Scientist: The target is a winged helix-turn-helix transcriptional regulator from Pseudomonadota.

Target sequence: MIFRSPDGAPSTPEIDEIVLQVIGRIADKWTMCVLEVLAQNGVLRFTRIGELVGGISQRMLTKTLRQLEDDGFLIRTVYPEVPPRVEYQLTEIGASLCEAFCSVWLWAEAHRDQLRSGAALRRQQSMPGK

Starting minibinder: SAELERIYRTYRRRFAATTDTDERQRIHQEGSGKLHAVAMRLLDEAFAAGDLAGVERLREDLRPMRELIGFRSMLEFEREVRRQLAALQ

Modelled complex:
Amino acid sequence: MIFRSPDGAPSTPEIDEIVLQVIGRIADKWTMCVLEVLAQNGVLRFTRIGELVGGISQRMLTKTLRQLEDDGFLIRTVYPEVPPRVEYQLTEIGASLCEAFCSVWLWAEAHRDQLRSGAALRRQQSMPGK
Amino acid sequence: SAELERIYRTYRRRFAATTDTDERQRIHQEGSGKLHAVAMRLLDEAFAAGDLAGVERLREDLRPMRELIGFRSMLEFEREVRRQLAALQ
């Protein structure tokens, strides 16, 4: 899949890969839930993130947080207390990603009736077999 | 806006003054709530004055504060902008 840059020019293969990687991350339910919770609450510990997200296993939360840290969307800070205290917060680019997602969210809200009808049609036409 | 910047500077100062995670979250929530309330008031004022350029300036003023303003607050802000623009038709 090839995208155009925001100025309308054809994007390069490198930019296309970066964009698709980001899209793949935000398509994950748990990733966006964690980003939202951190964006809303600032800095949190592991257990509090899990509580606020709700319904996420510790294993999945650990995986999600590690992935977001590796991608540069959050910072994990370890304070050398006894026991060690670990905090999570968004990086500047992680917060910027959440801001960009507001537009997608509002677009979906504006088209919710059409999207609901389309999804219902696809479910009626979908066949098991993947 | 000087009011938004004062709230943001107070938040940053208080956040830097502690390393306690629970206190930092409380400082964030307090600052976020104040920032949101002022942003929504300024938004109402801009629309009441017919100052659409002022709406854009307000959005620009908030951008460097996005870590504090929060996702839900930005959704509410942008939803209200859309509501007010539609009401002008």

All structures and binding outcomes here are computed, and none has been measured.

Would the T21S variant bind better or worse than the starting design?

Colleague: Worse, by prediction. In binder helix 2, Thr21 rests against the target's Val43, Leu44, Arg45 and Glu87 and hydrogen-bonds to Arg85 and Glu87. Serine keeps the hydroxyl but lacks the methyl, so lost packing is a plausible cause, though the variant has no reliable pose.

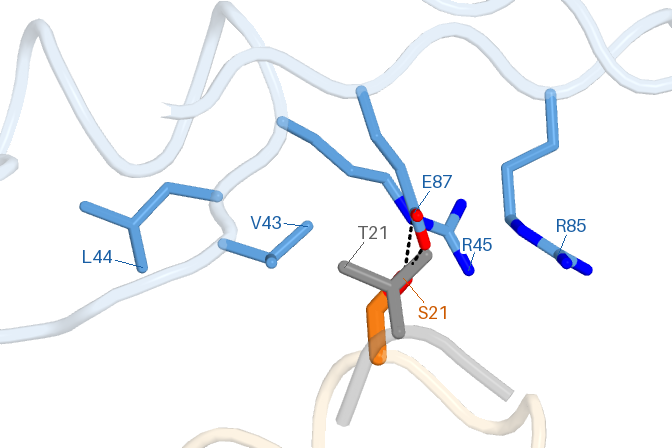
T21S, with the old side chain gray, the new one orange, and target Val43, Leu44, Arg45, Arg85 and Glu87 blue. Only one of the repeated predictions is pictured each time, with dashes for its possible hydrogen bonds; only those that persist from model to model count as bonds in the text.

Scientist: Is Q25D/R82S bad news for binding?

Colleague: Yes, predicted binding suffers badly. Binder Gln25, in helix 2, hydrogen-bonds to target Asn41 and touches Leu44, while Arg82, in helix 4, leans on target Leu106. The variant cannot be placed confidently, and neither substitution can be blamed alone.

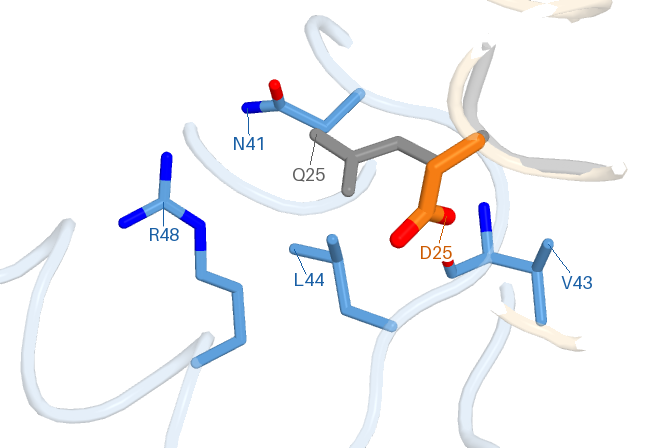
Q25D overlaid on the earlier pose, near target Asn41, Val43 and Leu44.

Scientist: Rate T21L/Q25T as positive, negative or null for affinity.

Colleague: Negative, most likely. Leucine removes the binder hydroxyl near target Arg85 and Glu87, and threonine may be too short to reach target Asn41. Both are inferences, since the new contacts are uncertain.

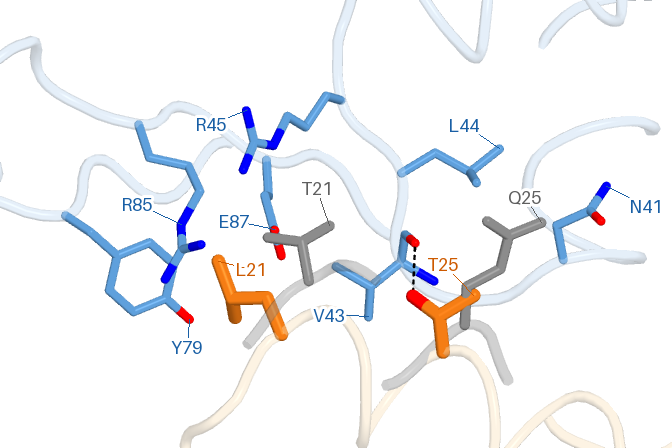
T21L/Q25T with target Asn41, Leu44, Arg85 and Glu87.

Scientist: Does L75A improve binding?

Colleague: No, it is predicted to make binding worse. Leu75, in binder helix 4, sits against target Cys102, Trp105 and Leu106. No dependable pose emerges, but alanine is probably too small to cover that hydrophobic patch.

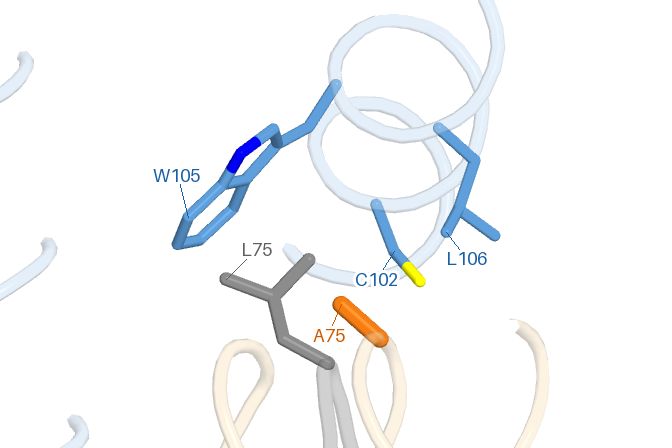
L75A with target Cys102, Trp105 and Leu106.

Scientist: Would R79V/R82G bind better or worse than the parent sequence?

Colleague: Far worse, in the predictions. Binder Arg79 forms a salt bridge with target Glu109, which valine cannot do. Glycine leaves no side chain for target Leu106 and may loosen the binder's helix 4. Either could matter, and the variant's placement is unresolved.

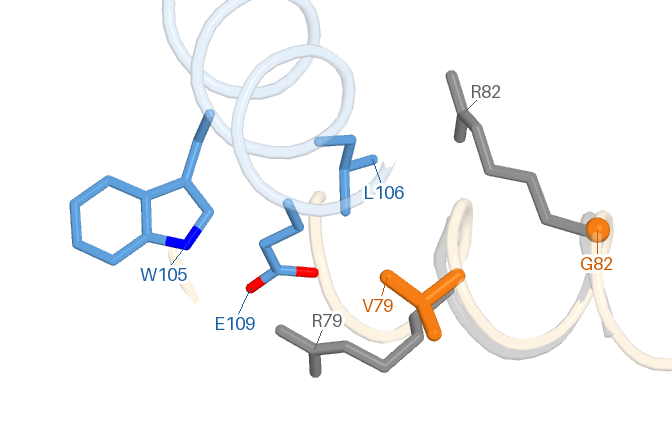
R79V/R82G overlaid on the earlier pose, near target Trp105, Leu106 and Glu109.

Scientist: Is R66E bad news?

Colleague: Yes, computed binding drops. From a binder loop, Arg66 lies across target Ala95 and Ser96 and pairs with Glu99. Reversing its charge probably turns attraction into repulsion, though there is no trustworthy pose to confirm it.

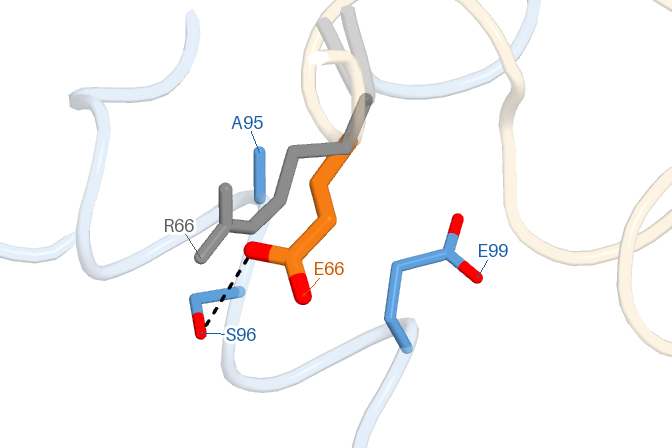
R66E with target Ala95, Ser96 and Glu99.

Scientist: Is M74V/E78S positive, negative or null for affinity?

Colleague: Negative, as modelled. In binder helix 4, Val74 meets target Cys102 more fully than methionine does, but Ser78 only grazes target Leu106, where glutamate sits snugly. That loss may outweigh the gain, though this step doesn't separate them.

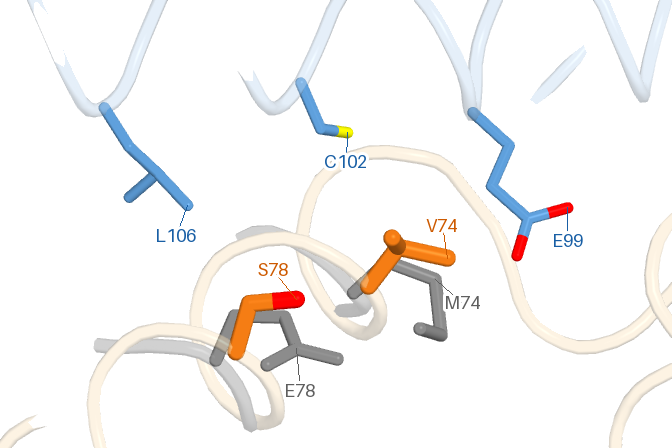
M74V/E78S with target Glu99, Cys102 and Leu106.

Scientist: Does R82M improve binding?

Colleague: No, the prediction is roughly neutral. The binder trades arginine's contact with target Leu106 for a faint one with Ala110, suggesting that arginine is dispensable here. The starting design remains the parent sequence.

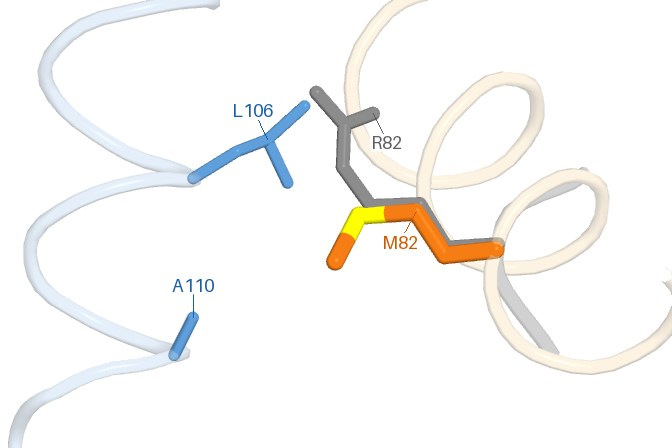
R82M with target Leu106 and Ala110.

Scientist: Would R24Y/Q25M bind better or worse?

Colleague: Much worse, by prediction. Arg24, in binder helix 2, touches target Val43, hydrogen-bonds to Tyr79 and forms a salt bridge with Glu87. Tyrosine lacks that charge, and methionine lacks the amide that meets target Asn41. With two changes and no credible pose, the cause stays open.

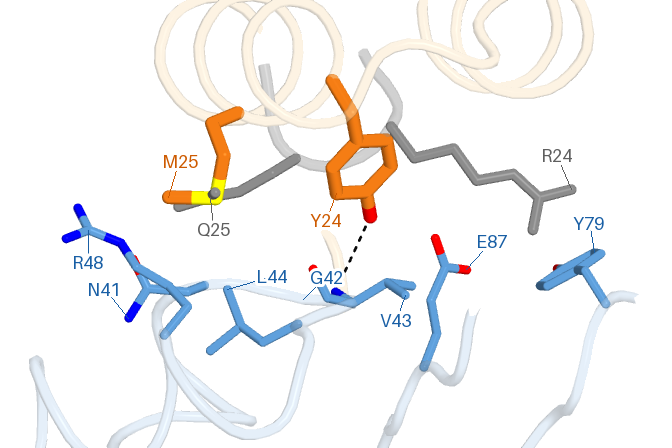
R24Y/Q25M with target Asn41, Val43, Tyr79 and Glu87.

Scientist: Is Q29H bad news for binding?

Colleague: No, the predicted effect is neutral, and the parent sequence stays. Gln29, in binder helix 2, hydrogen-bonds to target Asn41 and the backbone of Gln40, whereas histidine makes no lasting contact. Those bonds apparently add little.

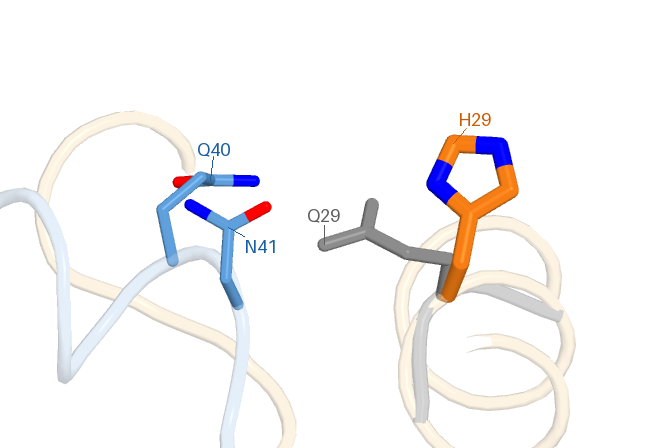
Q29H with target Gln40 and Asn41.

Scientist: How does E67L rate for affinity: positive, negative or null?

Colleague: Positive, in the predictions. Glu67, in a binder loop, only brushes target Ala39, while leucine settles against target Leu90, Glu92 and Ala95. It probably buries nonpolar surface and removes a negative charge near an acidic stretch of the target. E67L joins the parent sequence.

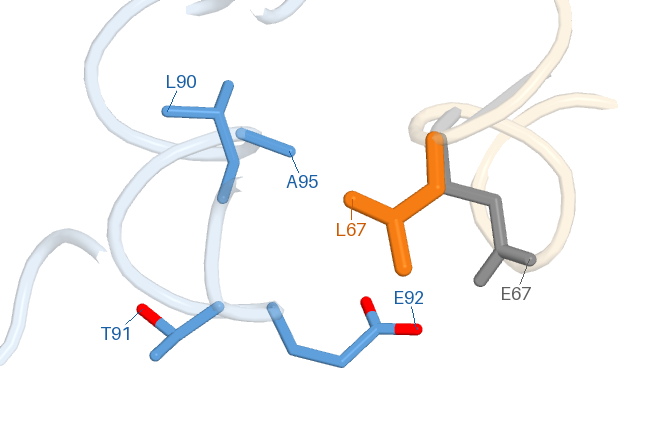
E67L with target Leu90, Glu92 and Ala95.

Scientist: Does Q25I improve binding?

Colleague: Yes, predicted binding improves, so it is kept. The binder gives up glutamine's hydrogen bond to target Asn41, and isoleucine only skims Asn41, Val43 and Leu44. Elsewhere, binder Phe15 gains contact with target Gly42 and Gln89, and binder His28 bonds to the backbone of target Ala39. Other contacts fade, including binder Leu67 with target Ala95. The local contacts don't explain the gain, though the interface may be settling differently.

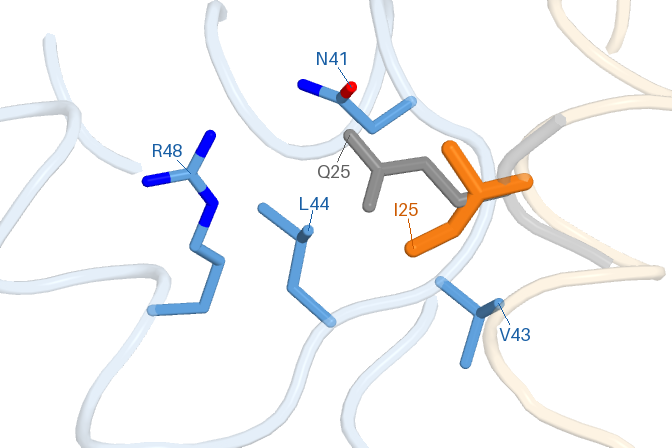
Q25I with target Asn41, Val43 and Leu44.

Scientist: Would R24I bind better or worse than this parent sequence?

Colleague: Far worse, as computed, with no reliable pose. Isoleucine cannot replace arginine's hydrogen bond to target Tyr79 or its salt bridge with Glu87. This step isolates binder Arg24, so its loss could also account for the R24Y/Q25M result.

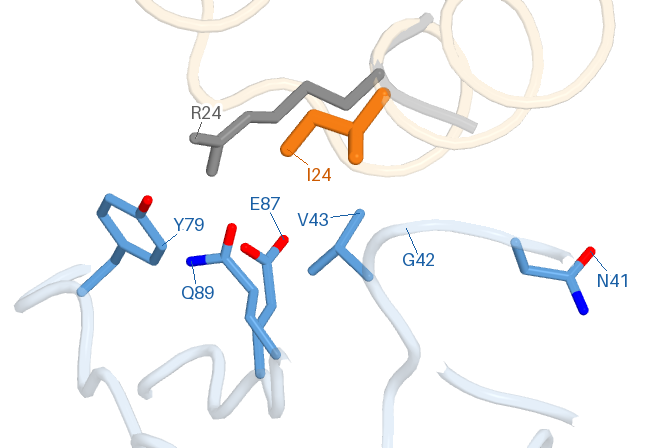
R24I overlaid on the earlier pose, near target Val43, Tyr79 and Glu87.

Scientist: Is F15Q/R72Q bad news?

Colleague: Yes, predicted binding falls sharply. Phe15, in binder helix 1, covers target Gly42, Val43 and Gln89, while glutamine there holds no stable contact. In binder helix 4, Gln72 still meets target Gln40 and adds a backbone hydrogen bond to it, but arginine's salt bridge with target Glu36 becomes a hydrogen bond. Lost packing and lost charge may both contribute.

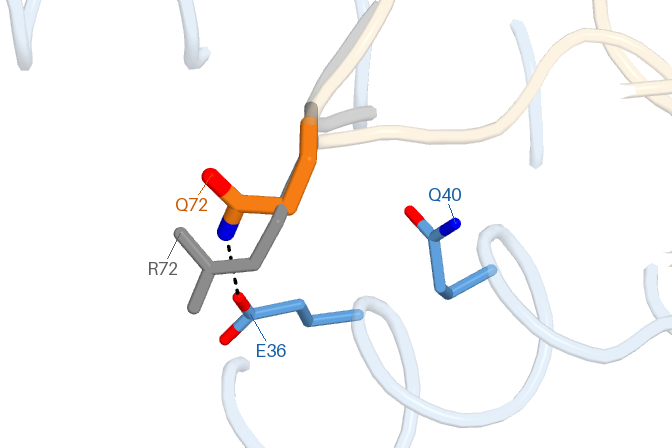
R72Q with target Glu36 and Gln40.

Scientist: Rate F71M/M74I as positive, negative or null.

Colleague: Positive for predicted affinity, and both carry forward. In binder helix 4, Met71 keeps phenylalanine's contacts with target Glu36, Cys98, Phe101 and Cys102, but loses Trp105. Binder position 74 shifts from target Cys98 and Glu99 to Glu99 and Cys102. The pair may fit this helical surface better, but neither earns the credit alone.

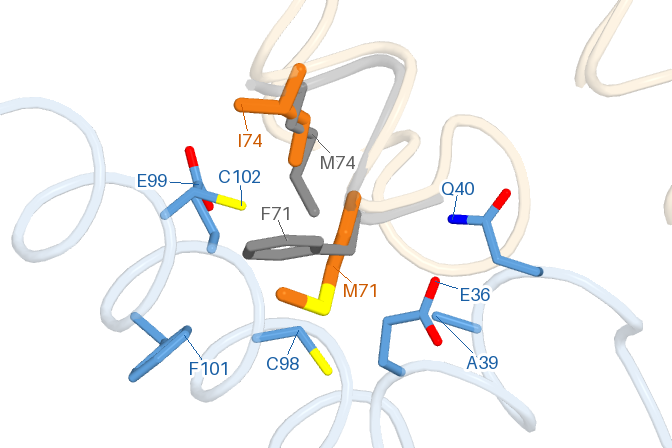
F71M/M74I with target Glu36, Cys98, Glu99, Phe101 and Cys102.

Scientist: Does H28D/R72Y improve binding?

Colleague: No, modelled binding gets much worse. His28, in binder helix 2, lies against target Asn41 and Gly42 and bonds to the backbone of Ala39. Aspartate cannot donate a hydrogen bond as histidine can, and tyrosine cannot keep binder Arg72's salt bridge with target Glu36. The pose is uncertain, and either loss could be responsible.

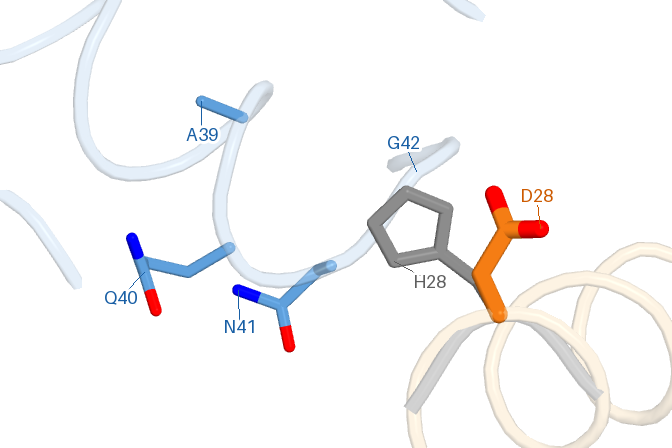
H28D overlaid on the earlier pose, near target Ala39, Asn41 and Gly42.

Scientist: Would T18A/A46I bind better or worse?

Colleague: Better, by prediction, and both are kept. Neither binder position, 18 in a loop or 46 in helix 2, holds a steady target contact before or after. Binder Phe15 and Ile25 gain packing against target Gln89 and Asn41 respectively, while losses include binder Thr21's hydrogen bond to target Arg85. The contacts give no clear explanation, so the effect may be indirect.

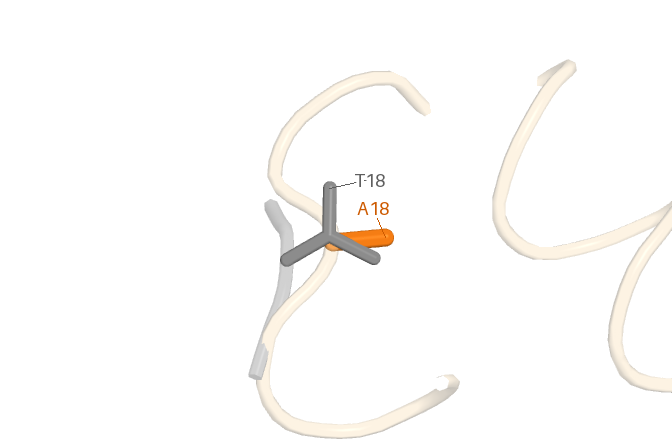
T18A, with no target residue close enough to draw.

Scientist: Which design comes out best overall?

Colleague: The one carrying T18A/Q25I/A46I/E67L/F71M/M74I. It is predicted to bind far better than the start, with a confidently modelled interface.

Final sequence: SAELERIYRTYRRRFAAATDTDERIRIHQEGSGKLHAVAMRLLDEIFAAGDLAGVERLREDLRPMRLLIGMRSILEFEREVRRQLAALQ

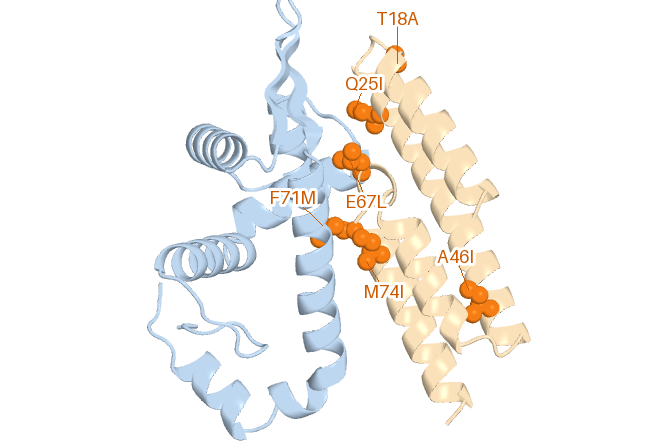
The final complex, with the target pale blue, the binder pale orange and the side chains that differ from the start as orange spheres.

Scientist: So what does this target want from a binder?

Colleague: The predictions favor holding two regions. Along the target's loop and strands, they favor binder Arg24 for target Tyr79 and Glu87, and binder Thr21, with both hydroxyl and methyl, for target Arg45 and Glu87. Isoleucine beats glutamine at binder position 25, and the best design keeps the rings of Phe15 and His28 beside target Gly42.

Along the target's helices, they favor nonpolar bulk: binder Leu67 by target Leu90 and Glu92, binder Met71 and Ile74 around target Cys102, and binder Leu75 against target Trp105 and Leu106. Positive charge borders that patch, with binder Arg66, Arg72 and Arg79 meeting target Glu99, Glu36 and Glu109 respectively. The support for binder positions 15, 28, 71, 72, 74 and 79 comes only from paired substitutions.

On the binder, the predictions tolerate histidine at 29 and methionine at 82, but argue against removing Arg24, reversing the charge of Arg66, or shrinking Thr21 or Leu75.